# A minibinder against orotidine 5'-phosphate decarboxylase

Target sequence: MSFFEKLTQRAHDVNSLLCVGLDPHKAELEEDSAEAAFKFCQRLIEETKDLVAAYKPNAAFFEAYGVEGWAALQRTLAAIPEEIPIVLDAKRGDIGSTSEAYASSAFQTLKCDSVTVSPYLGGDGLQPFLKDPSRGVWVLCKTSNPGSQDIQALQLPSGEPLYVHVAKVCCLQWAKEHSNAGLVVGATDVEAMRVIREAVPEPCHGGPSACESNSPASQHCHSSRKNRPTIILEHHTGLSKQEPCNP

Starting binder: MFNGKLPLFYFPEADDEEEGHRFLRNLYKIIKKIFPGASKEELEDFMDSARESLDLEYDEEDYQ

The two are predicted to dock like this:
């Protein structure tokens, strides 16, 4: 079963497309320690495991505690029910044997179902992650921070933003063999989402019926969901500023 | 139990409009459960982001 099949099946089973980040920020912890980071995540998992399609632990919040942080990450991952997909948010970006080591760490050692990666070094840098069709690769496309304008939104000579080119090359070239890549897009960037979905002009799968639609605006061969990369939207505003409800 | 941001993500994929609205209705129930202290405005802002990403029209029943 591919990663995206596992994700789709889980989302159907729980009627939820929600992914919860396991990001033990110091401000959320009883104390500044790896043990507290694990305990925070353990509690969050227990409270949400029946409600989510996936979890997304961010390695940075564990790595910050050194060796004890890596142990806490492994304990956190072990606390996640097996049926729930795991997105390791590590934003790896390298090439050759270094990428192979990062893929081995994410998929073999940590046993995560998927990992986030940077597109900056190009497709050969991503192949060690992409070569296993049972694993997912989440390619950074358009992030929600203001600095995304510095590189991702740069206009190419065609007039197309760089992030749109990333979406195309990811879908049509890098991941074409296994269709095991998805894109990371900021949840509040509705325009980026719309533009990305329109601009991924993958071949319509199958015959004419796969391309047909009753709507002219939706007809330009983007109707096949098999050829579109799955998108994970990051929402980081609004809901986290209320007082804690559960001590 | 959460004083800062809790990073939330979602996979904005639905096979049709009916499934999308069914997803939104359940999403509202879920975020209310996770964030019982969140204001109605905060919950609706999150819901609006999710609805727009699914390319769905506003439906009052999804926010109940």
């Amino acid at each position: 079963m591919s990663f995206f099949e596992k994700l789709t099946q889980r989302a159907h089973d729980v009627n939820s497309l929600l992914c919860v980040g396991l990001d033990p920020h110091k401000a959320e912890l009883e104390e500044d320690s790896a043990e507290a980071a694990f305990k925070f995540c353990q509690r969050l998992i227990e409270e949400t495991k029946d409600l989510v399609a996936a979890y997304k632990p961010n390695a940075a919040f564990f790595e910050a505690y050194g060796v004890e942080g890596w142990a806490a990450l492994q304990r956190t991952l072990a606390a996640i029910p097996e049926e729930i997909p795991i997105v390791l948010d590590a934003k790896r970006g390298d090439i050759g044997s270094t990428s192979e080591a990062y893929a081995s760490s994410a998929f073999q050692t940590l046993k995560c179902d998927s990992v986030t990666v940077s597109p900056y070094l190009g497709g050969d840098g991503l192949q060690p992650f992409l070569k296993d069709p049972s694993r997912g690769v989440w390619v950074l496309c358009k992030t929600s921070n203001p600095g995304s304008q510095d590189i991702q939104a740069l206009q190419l000579p065609s007039g197309e933003p760089l992030y749109v080119h990333v979406a195309k090359v990811c879908c049509l070239q890098w991941a074409k063999e296994h269709s095991n890549a998805g894109l990371v897009v900021g949840a509040t960037d509705v325009e980026a989402m719309r533009v990305i979905r329109e601009a991924v002009p993958e071949p319509c799968h199958g015959g004419p019926s796969a391309c047909e639609s009753n709507s002219p605006a939706s007809q330009h061969c983007h109707s096949s969901r098999k050829n579109r990369p799955t998108i994970i939207l990051e929402h980081h505003t609004g809901l986290s500023k209320q007082e804690p409800c559960n001590p | 139990m959460f004083n800062g941001k809790l990073p939330l993500f979602y996979f904005p994929e639905a096979d049709d409009e009916e499934e999308g609205h069914r997803f939104l209705r359940n999403l509202y129930k879920i975020i209310k459960k996770i964030f019982p202290g969140a204001s109605k405005e905060e919950l609706e802002d999150f819901m609006d982001s999710a609805r727009e990403s699914l390319d769905l029209e506003y439906d009052e029943e999804d926010y109940q």

The target is orotidine 5'-phosphate decarboxylase, an enzyme of pyrimidine biosynthesis. The 64-residue binder threads a short strand, L8 to Y10, between target segments L17 to G21 and I231 to H235, making backbone hydrogen bonds with both. Its N-terminal loop reaches target E28, F40 and L44. Its first helix runs past target N15 and L51, and its second lies near target V190 and L239.

Every structure and binding effect here is a computed estimate, presumably sensible but never measured. Each round makes swaps in the parent sequence, meaning the best binder so far, and is compared with it.

## The strand and the first helix

Round 1 is L8S/F11Y/N26H. Binder L8 rests against target L18 and L239, F11 sits among target L7, C19, A54, W138 and I232, and N26 hydrogen-bonds to the backbone of target N15.

The variant underperforms in silico and is dropped. H26 keeps its hydrogen bond, but the strand changes register: S8 pairs with target G21, and Y11 with target L233 instead of L17. The tyrosine hydroxyl may suit the nonpolar pocket poorly, though losing the leucine could matter too.

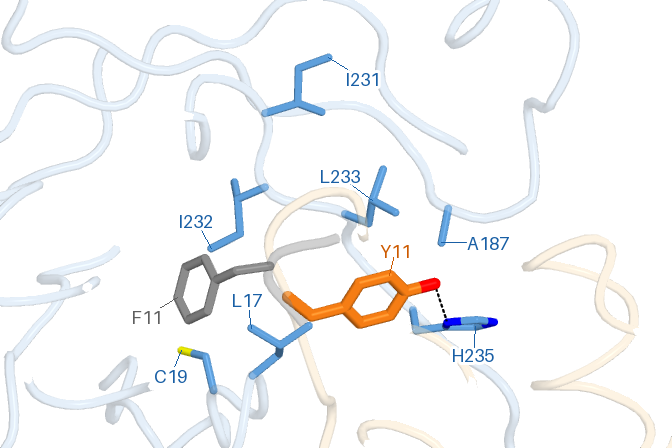
F11Y, with the old side chain in gray, the new one in orange, and target residues including L17, C19 and L233 in blue. Throughout, dashed lines are the polar contacts of just the one model drawn; the description keeps to bonds found in a majority of the models.

Round 2 makes I30M in the first helix, where the isoleucine touches target L51. Predicted affinity is lower. M30 also reaches target L18, T48 and V52, but binder L8 loses target L239 and binder P12 loses its hydrogen bond to target R197. The longer side chain may gain its contacts by disturbing the fit elsewhere.

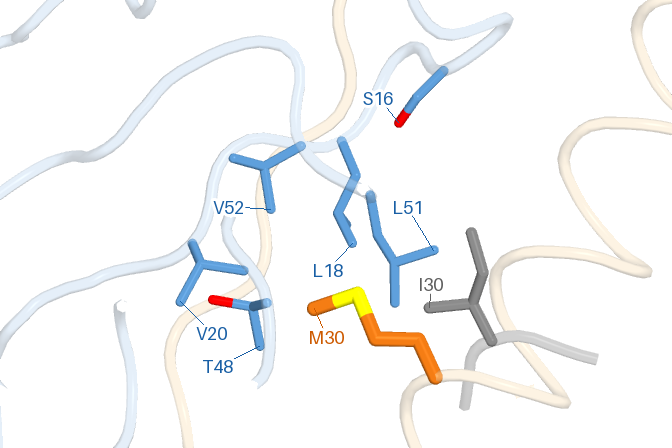
I30M beside target L18, T48, L51 and V52.

## The N-terminal loop and nearby surfaces

Round 3 is N3K. Binder N3 touches target P244 and hydrogen-bonds through its backbone to target E28. Predicted affinity is essentially unchanged, and the parent sequence stays. K3 loses the P244 contact but keeps the hydrogen bond, which presumably needs no particular side chain.

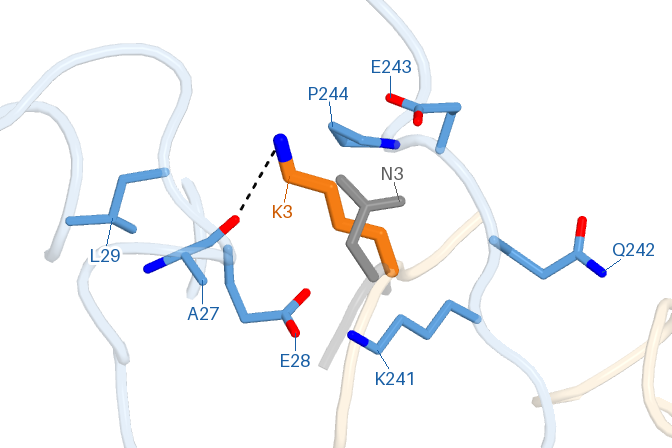
N3K near target E28 and P244.

Round 4 combines F2R/F9R/F35R. Binder F2 lies on target F40 and L44, F9 against target C19, K56 and I232 to E234, and F35 on target L239.

This is expected to be a weaker binder. The pose moves, R2 has no stable partner, and R35 only grazes L239. R9 forms a salt bridge with target E234 but sits near the like charge of K56. Both that repulsion and lost hydrophobic packing could contribute.

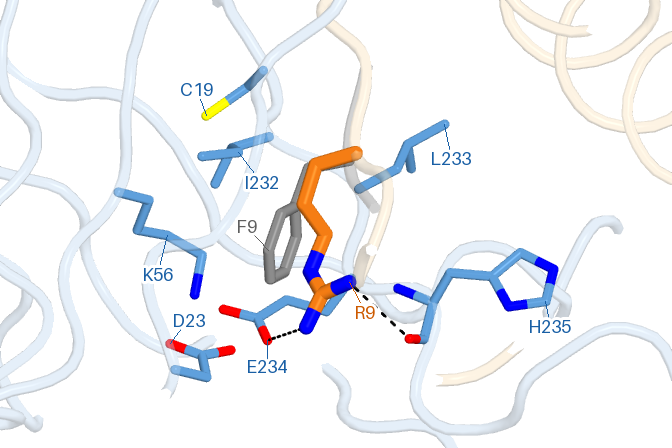
F9R among target C19, K56 and E234.

Round 5 is K5Y/Y10Q/E42R. Binder K5 touches target T237 and S240, Y10 contacts target L17, A187 and L233, and E42 brushes target L239.

Predicted affinity falls. In a shifted pose, Y5 meets target H236 and G238, and R42 hydrogen-bonds to the target backbone at G238 and S240. Q10 retains only L233, without the former backbone pairing. The new peripheral contacts may not make up for a looser strand.

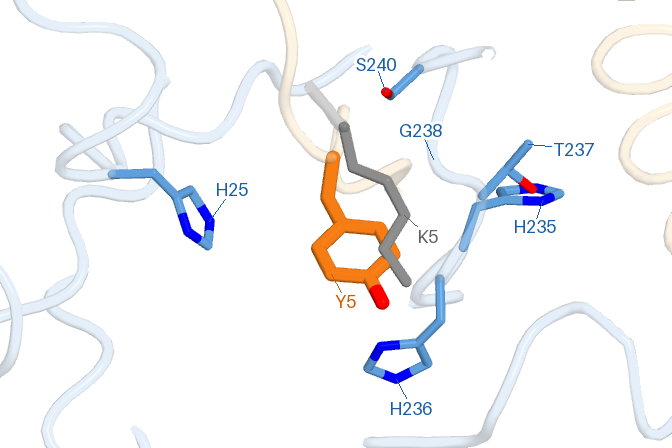
K5Y near target H236, T237, G238 and S240.

## The rim of the interface

Round 6 makes D15H/K33L/A38N, at binder residues that lightly touch target R225, L51 and Q242, respectively. It underperforms badly in silico. The binder can no longer be placed reliably on the target, and the light original contacts do not explain so large a loss.

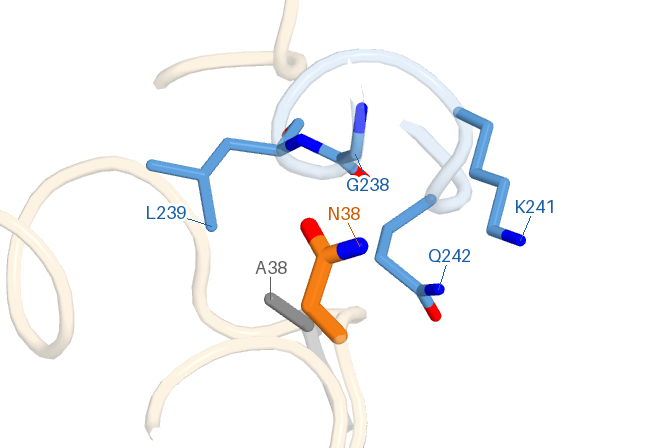
A38N, with the variant laid onto the earlier design's pose, near target L239 and Q242.

Round 7 is K5L alone, replacing the lysine that lies against target T237 and S240. The result is expected to bind more weakly. L5 only skims target E28 and S240 as the pose shifts. Binder G4 loses its hydrogen bond to target E28, and binder L8 leaves target L18 and L239. Lysine may help seat this loop on a polar surface.

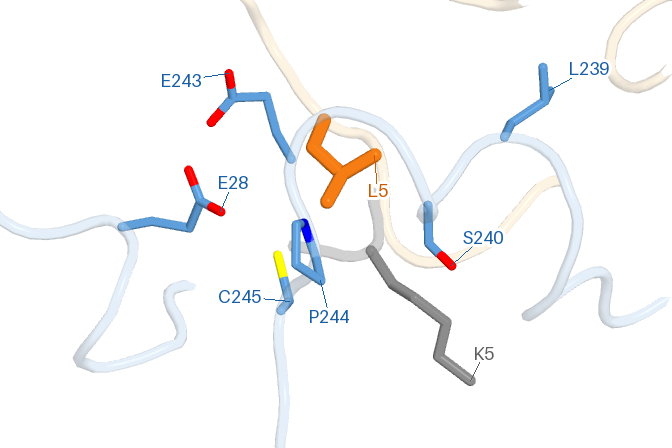
K5L, with the old binder laid onto the new pose, near target E28 and S240.

Round 8 is D15G/N26D/S53G. Binder D15 grazes target R225, N26 bonds to the backbone of target N15, and the S53 backbone bonds to target R197.

Computed affinity is lower. G15 has no steady partner, D26 hydrogen-bonds to N15, and G53 keeps the R197 bond. Binder L8, I31 and F46 all lose target L239, perhaps because the glycines loosen the fold.

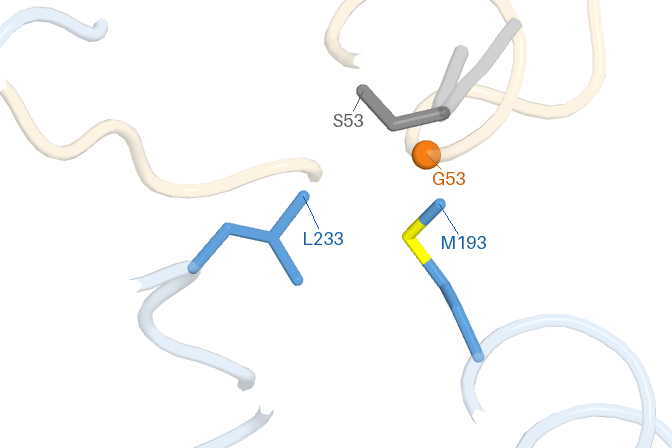
S53G near target M193 and L233.

## The loop after the strand

Round 9 makes E13M. Binder E13 forms a salt bridge with target R225 and touches T230.

The variant outperforms the parent sequence in silico by a wide margin, and E13M is carried forward. M13 settles against target L7 and L17, which also contact binder F11. Binder S53 gains target L233, and the backbone of binder L54 now bonds to target R225. Extending this hydrophobic cluster is probably worth more than a salt bridge that competes with water.

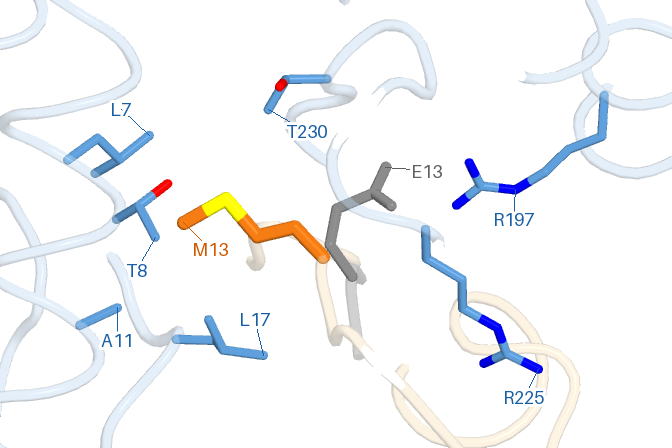
E13M with target L7, L17, R225 and T230.

Round 10 is F11Y/E19A/R22H. Binder F11 fills the pocket lined by target L7, C19, A53, A54, W138 and I232, while E19 and R22 hydrogen-bond to target H12 and N15, respectively.

Predicted affinity is much lower. A19 and H22 lose those bonds, and Y11 leaves the pocket to pair with target L233. Round 1 shows the same slip and shares only F11Y, which suggests that the pocket disfavors the hydroxyl, although neither round isolates it.

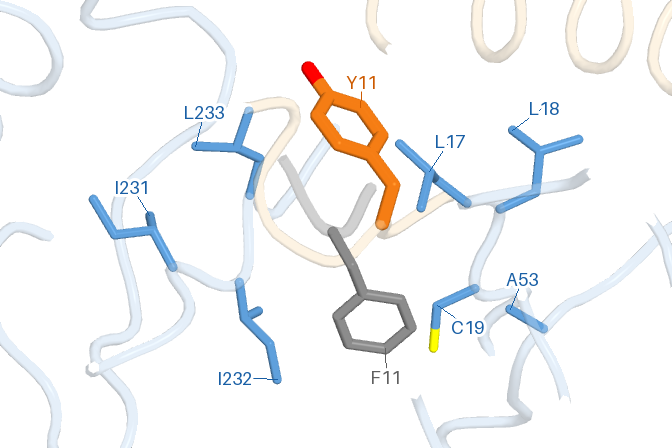
F11Y with target L17, L18, C19 and L233.

## The strand and its surroundings

Round 11 combines K5R/P7V/L43M. Binder K5 lies along target T237 to S240, P7 sits against target G21 and D23, and L43 brushes target L239.

A much weaker binder is expected. R5 makes only glancing contacts, and M43 makes no stable ones. V7 keeps the backbone bond to G21 but loses the packing, and binder F2 leaves target F40. Proline's rigid ring may help shape the entry to the strand, though its share of the loss is unclear.

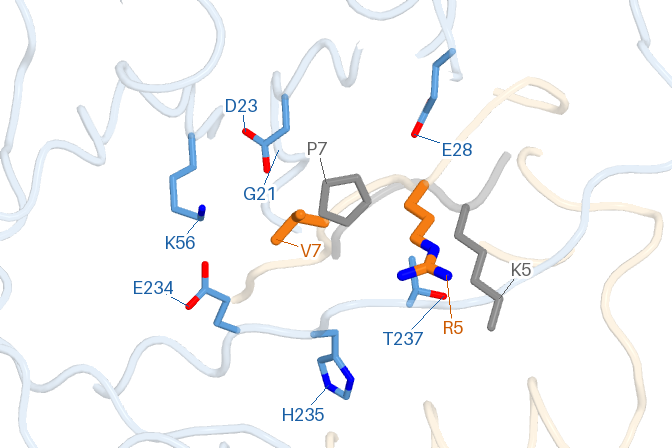
K5R and P7V near target G21, D23, E28 and T237.

Round 12 is F9L/F11V/S49N. Binder F9 contacts target C19, G21, K56 and I232 to E234, F11 occupies its pocket, and S49 skims target A187, L233 and H235.

In silico, it underperforms heavily. L9 keeps most of its partners and N49 rests on A187. V11 still touches target L7 and I232 but no longer reaches C19, A53, A54 or W138, so an underfilled pocket is the likeliest cause.

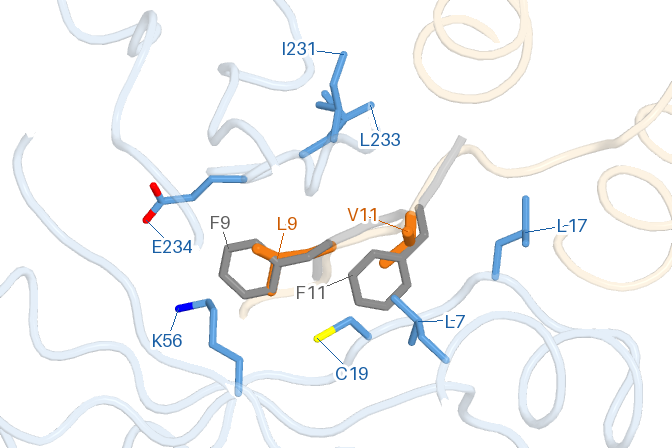
F9L and F11V with target L7, L17, C19 and K56.

Round 13 makes A38Q, where the alanine lightly touches target S240. Predicted affinity drops. Q38 reaches target L239, but binder N3 and G4 lose their bonds to target E28, and binder K5 loses target T237. The long polar side chain may displace the N-terminal loop.

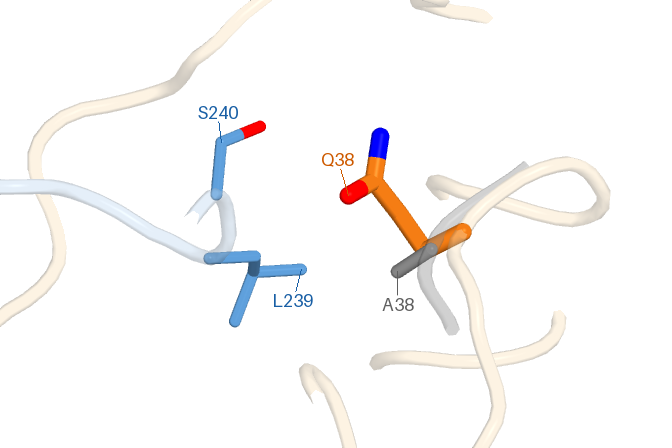
A38Q beside target L239 and S240.

Round 14 is M1A/L8A/L56F. Binder L8 lies against target L18 and L239 and pairs with the backbone of H235. Binder M1 grazes target R43 and E47, and L56 grazes target R225.

The variant is expected to bind far more weakly. A8 makes only faint contacts and loses the backbone pairing, A1 brushes R43, and F56 finds no stable partner. Since the other two positions begin with so little contact, trimming L8 is the most plausible cause.

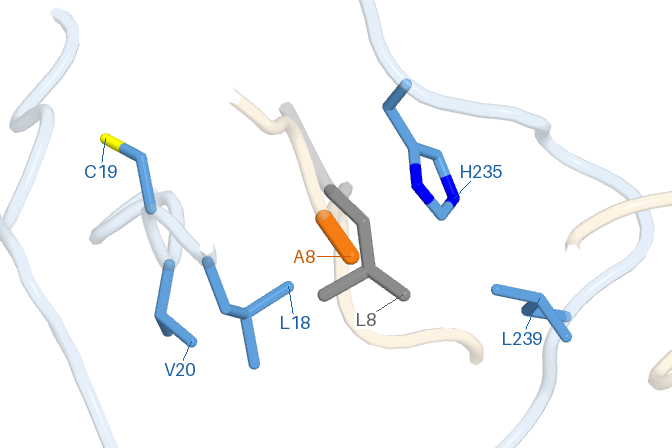
L8A near target L18, V20, H235 and L239.

Round 15 combines P12M/F35W/A38T. Binder P12 touches target I231 and L233 and bonds through its backbone to R197. Binder F35 rests on target L239, and A38 skims target S240.

It underperforms in silico. M12 adds target M193 and trades the R197 bond for backbone pairing with I231. W35 stays on L239, and T38 has no steady contact. The contacts that binder S53 and L54 gain in round 9 disappear, so proline may help hold this region in shape.

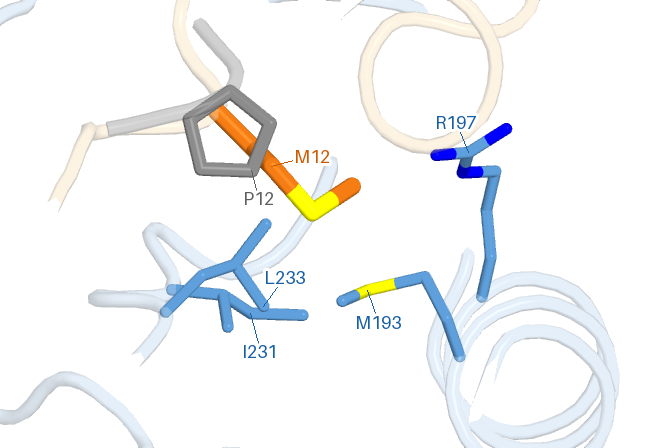
P12M among target M193, R197, I231 and L233.

Round 16 is F9D, replacing the ring that lies against target C19, G21, K56 and I232 to E234. Predicted affinity is about level, so F9 stays. D9 keeps the backbone pairing with C19 and most of the packing, and adds a salt bridge to target K56. That charge pair may offset the loss of the ring.

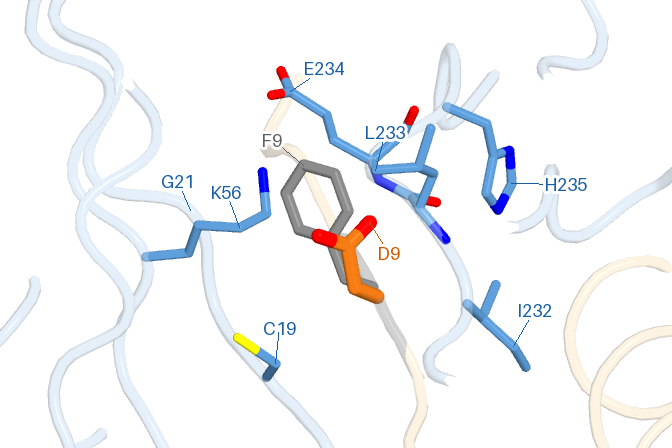
F9D with target C19, K56 and E234.

## Around target S16 to V20

Round 17 is L27D/F35L/A38I. Binder L27 touches target L18, F35 rests on target L239, and A38 brushes target S240.

Predicted affinity is much higher, and all three swaps enter the parent sequence. D27 still touches L18 and now hydrogen-bonds to target S16 and the backbone of L17. L35 has no stable contact, and I38 only grazes L239 and S240. Binder L8 moves from target L18 to V20, while binder Y10 gains L18. Aspartate probably satisfies polar groups that leucine cannot, but no variant separates it from the other swaps.

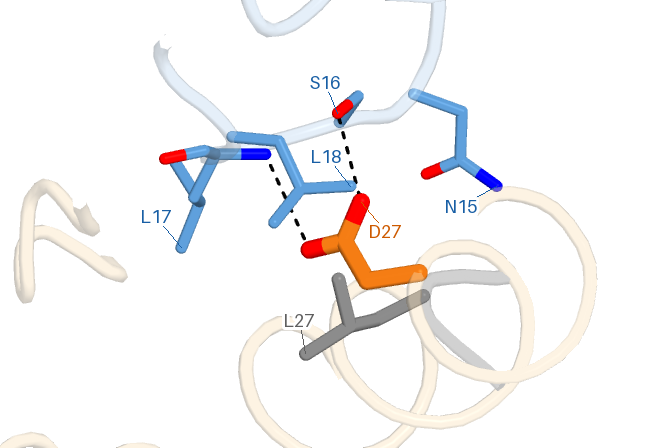
L27D beside target N15, S16, L17 and L18.

Round 18 makes L6A/L8D/E52Q, at binder residues that contact target L44, V20 and V190, respectively.

This is expected to be a weaker binder, and it is not kept. A6 loses L44, while Q52 stays on V190. D8 gains backbone bonds and a salt bridge to target K56 but sits near the negative charge of target D23, and binder P7 loses its pairing with target G21. Repulsion and the removal of two leucines may outweigh the new polar bonds.

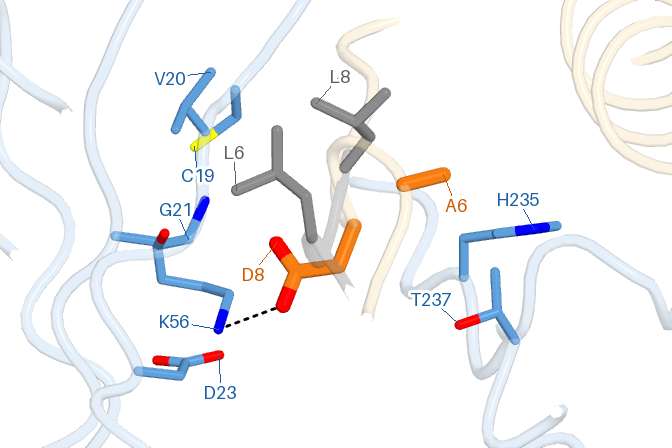
L8D and L6A with target V20, G21, D23 and K56.

## The whole interface

The best design is the round 17 variant, which carries E13M/L27D/F35L/A38I and far outperforms the starting binder in silico.

Final binder: MFNGKLPLFYFPMADDEEEGHRFLRNDYKIIKKILPGISKEELEDFMDSARESLDLEYDEEDYQ

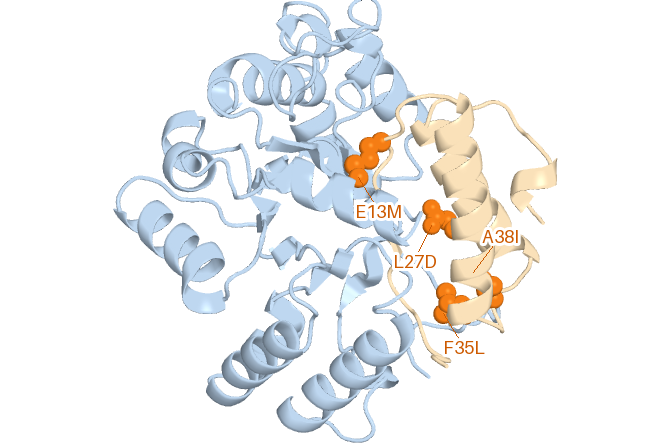
The final complex, with the target in pale blue, the binder in pale orange, and side chains that differ from the start as orange spheres.

The predictions favor a binder segment whose backbone pairs with target G21, C19 and L17 through positions 7, 9 and 11. Phenylalanine appears to suit the pocket at binder position 11, since every variant with tyrosine or valine there loses ground. Methionine at 13 extends that hydrophobic cluster and is the one gain traceable to a single swap. Position 9 is more permissive, accepting either phenylalanine or an aspartate that pairs with target K56.

Around this core, the predictions favor keeping binder I30 and K5, each supported by a single swap. Evidence from combined swaps points to leucine at 8, tyrosine at 10, prolines at 7 and 12, and hydrophobic residues at 2 and 6 facing target L44. It also favors a hydrogen-bond acceptor at binder position 27, facing target S16 and L17, tested only together with L35 and I38.

The modelled changes to avoid are those that shift the strand's register, shrink its hydrophobic anchors at 8 and 11, or place a like charge beside target K56 or D23. Extra contacts at the rim, such as those of binder M30 or Q38, bring no predicted benefit when they loosen the strand or the N-terminal loop.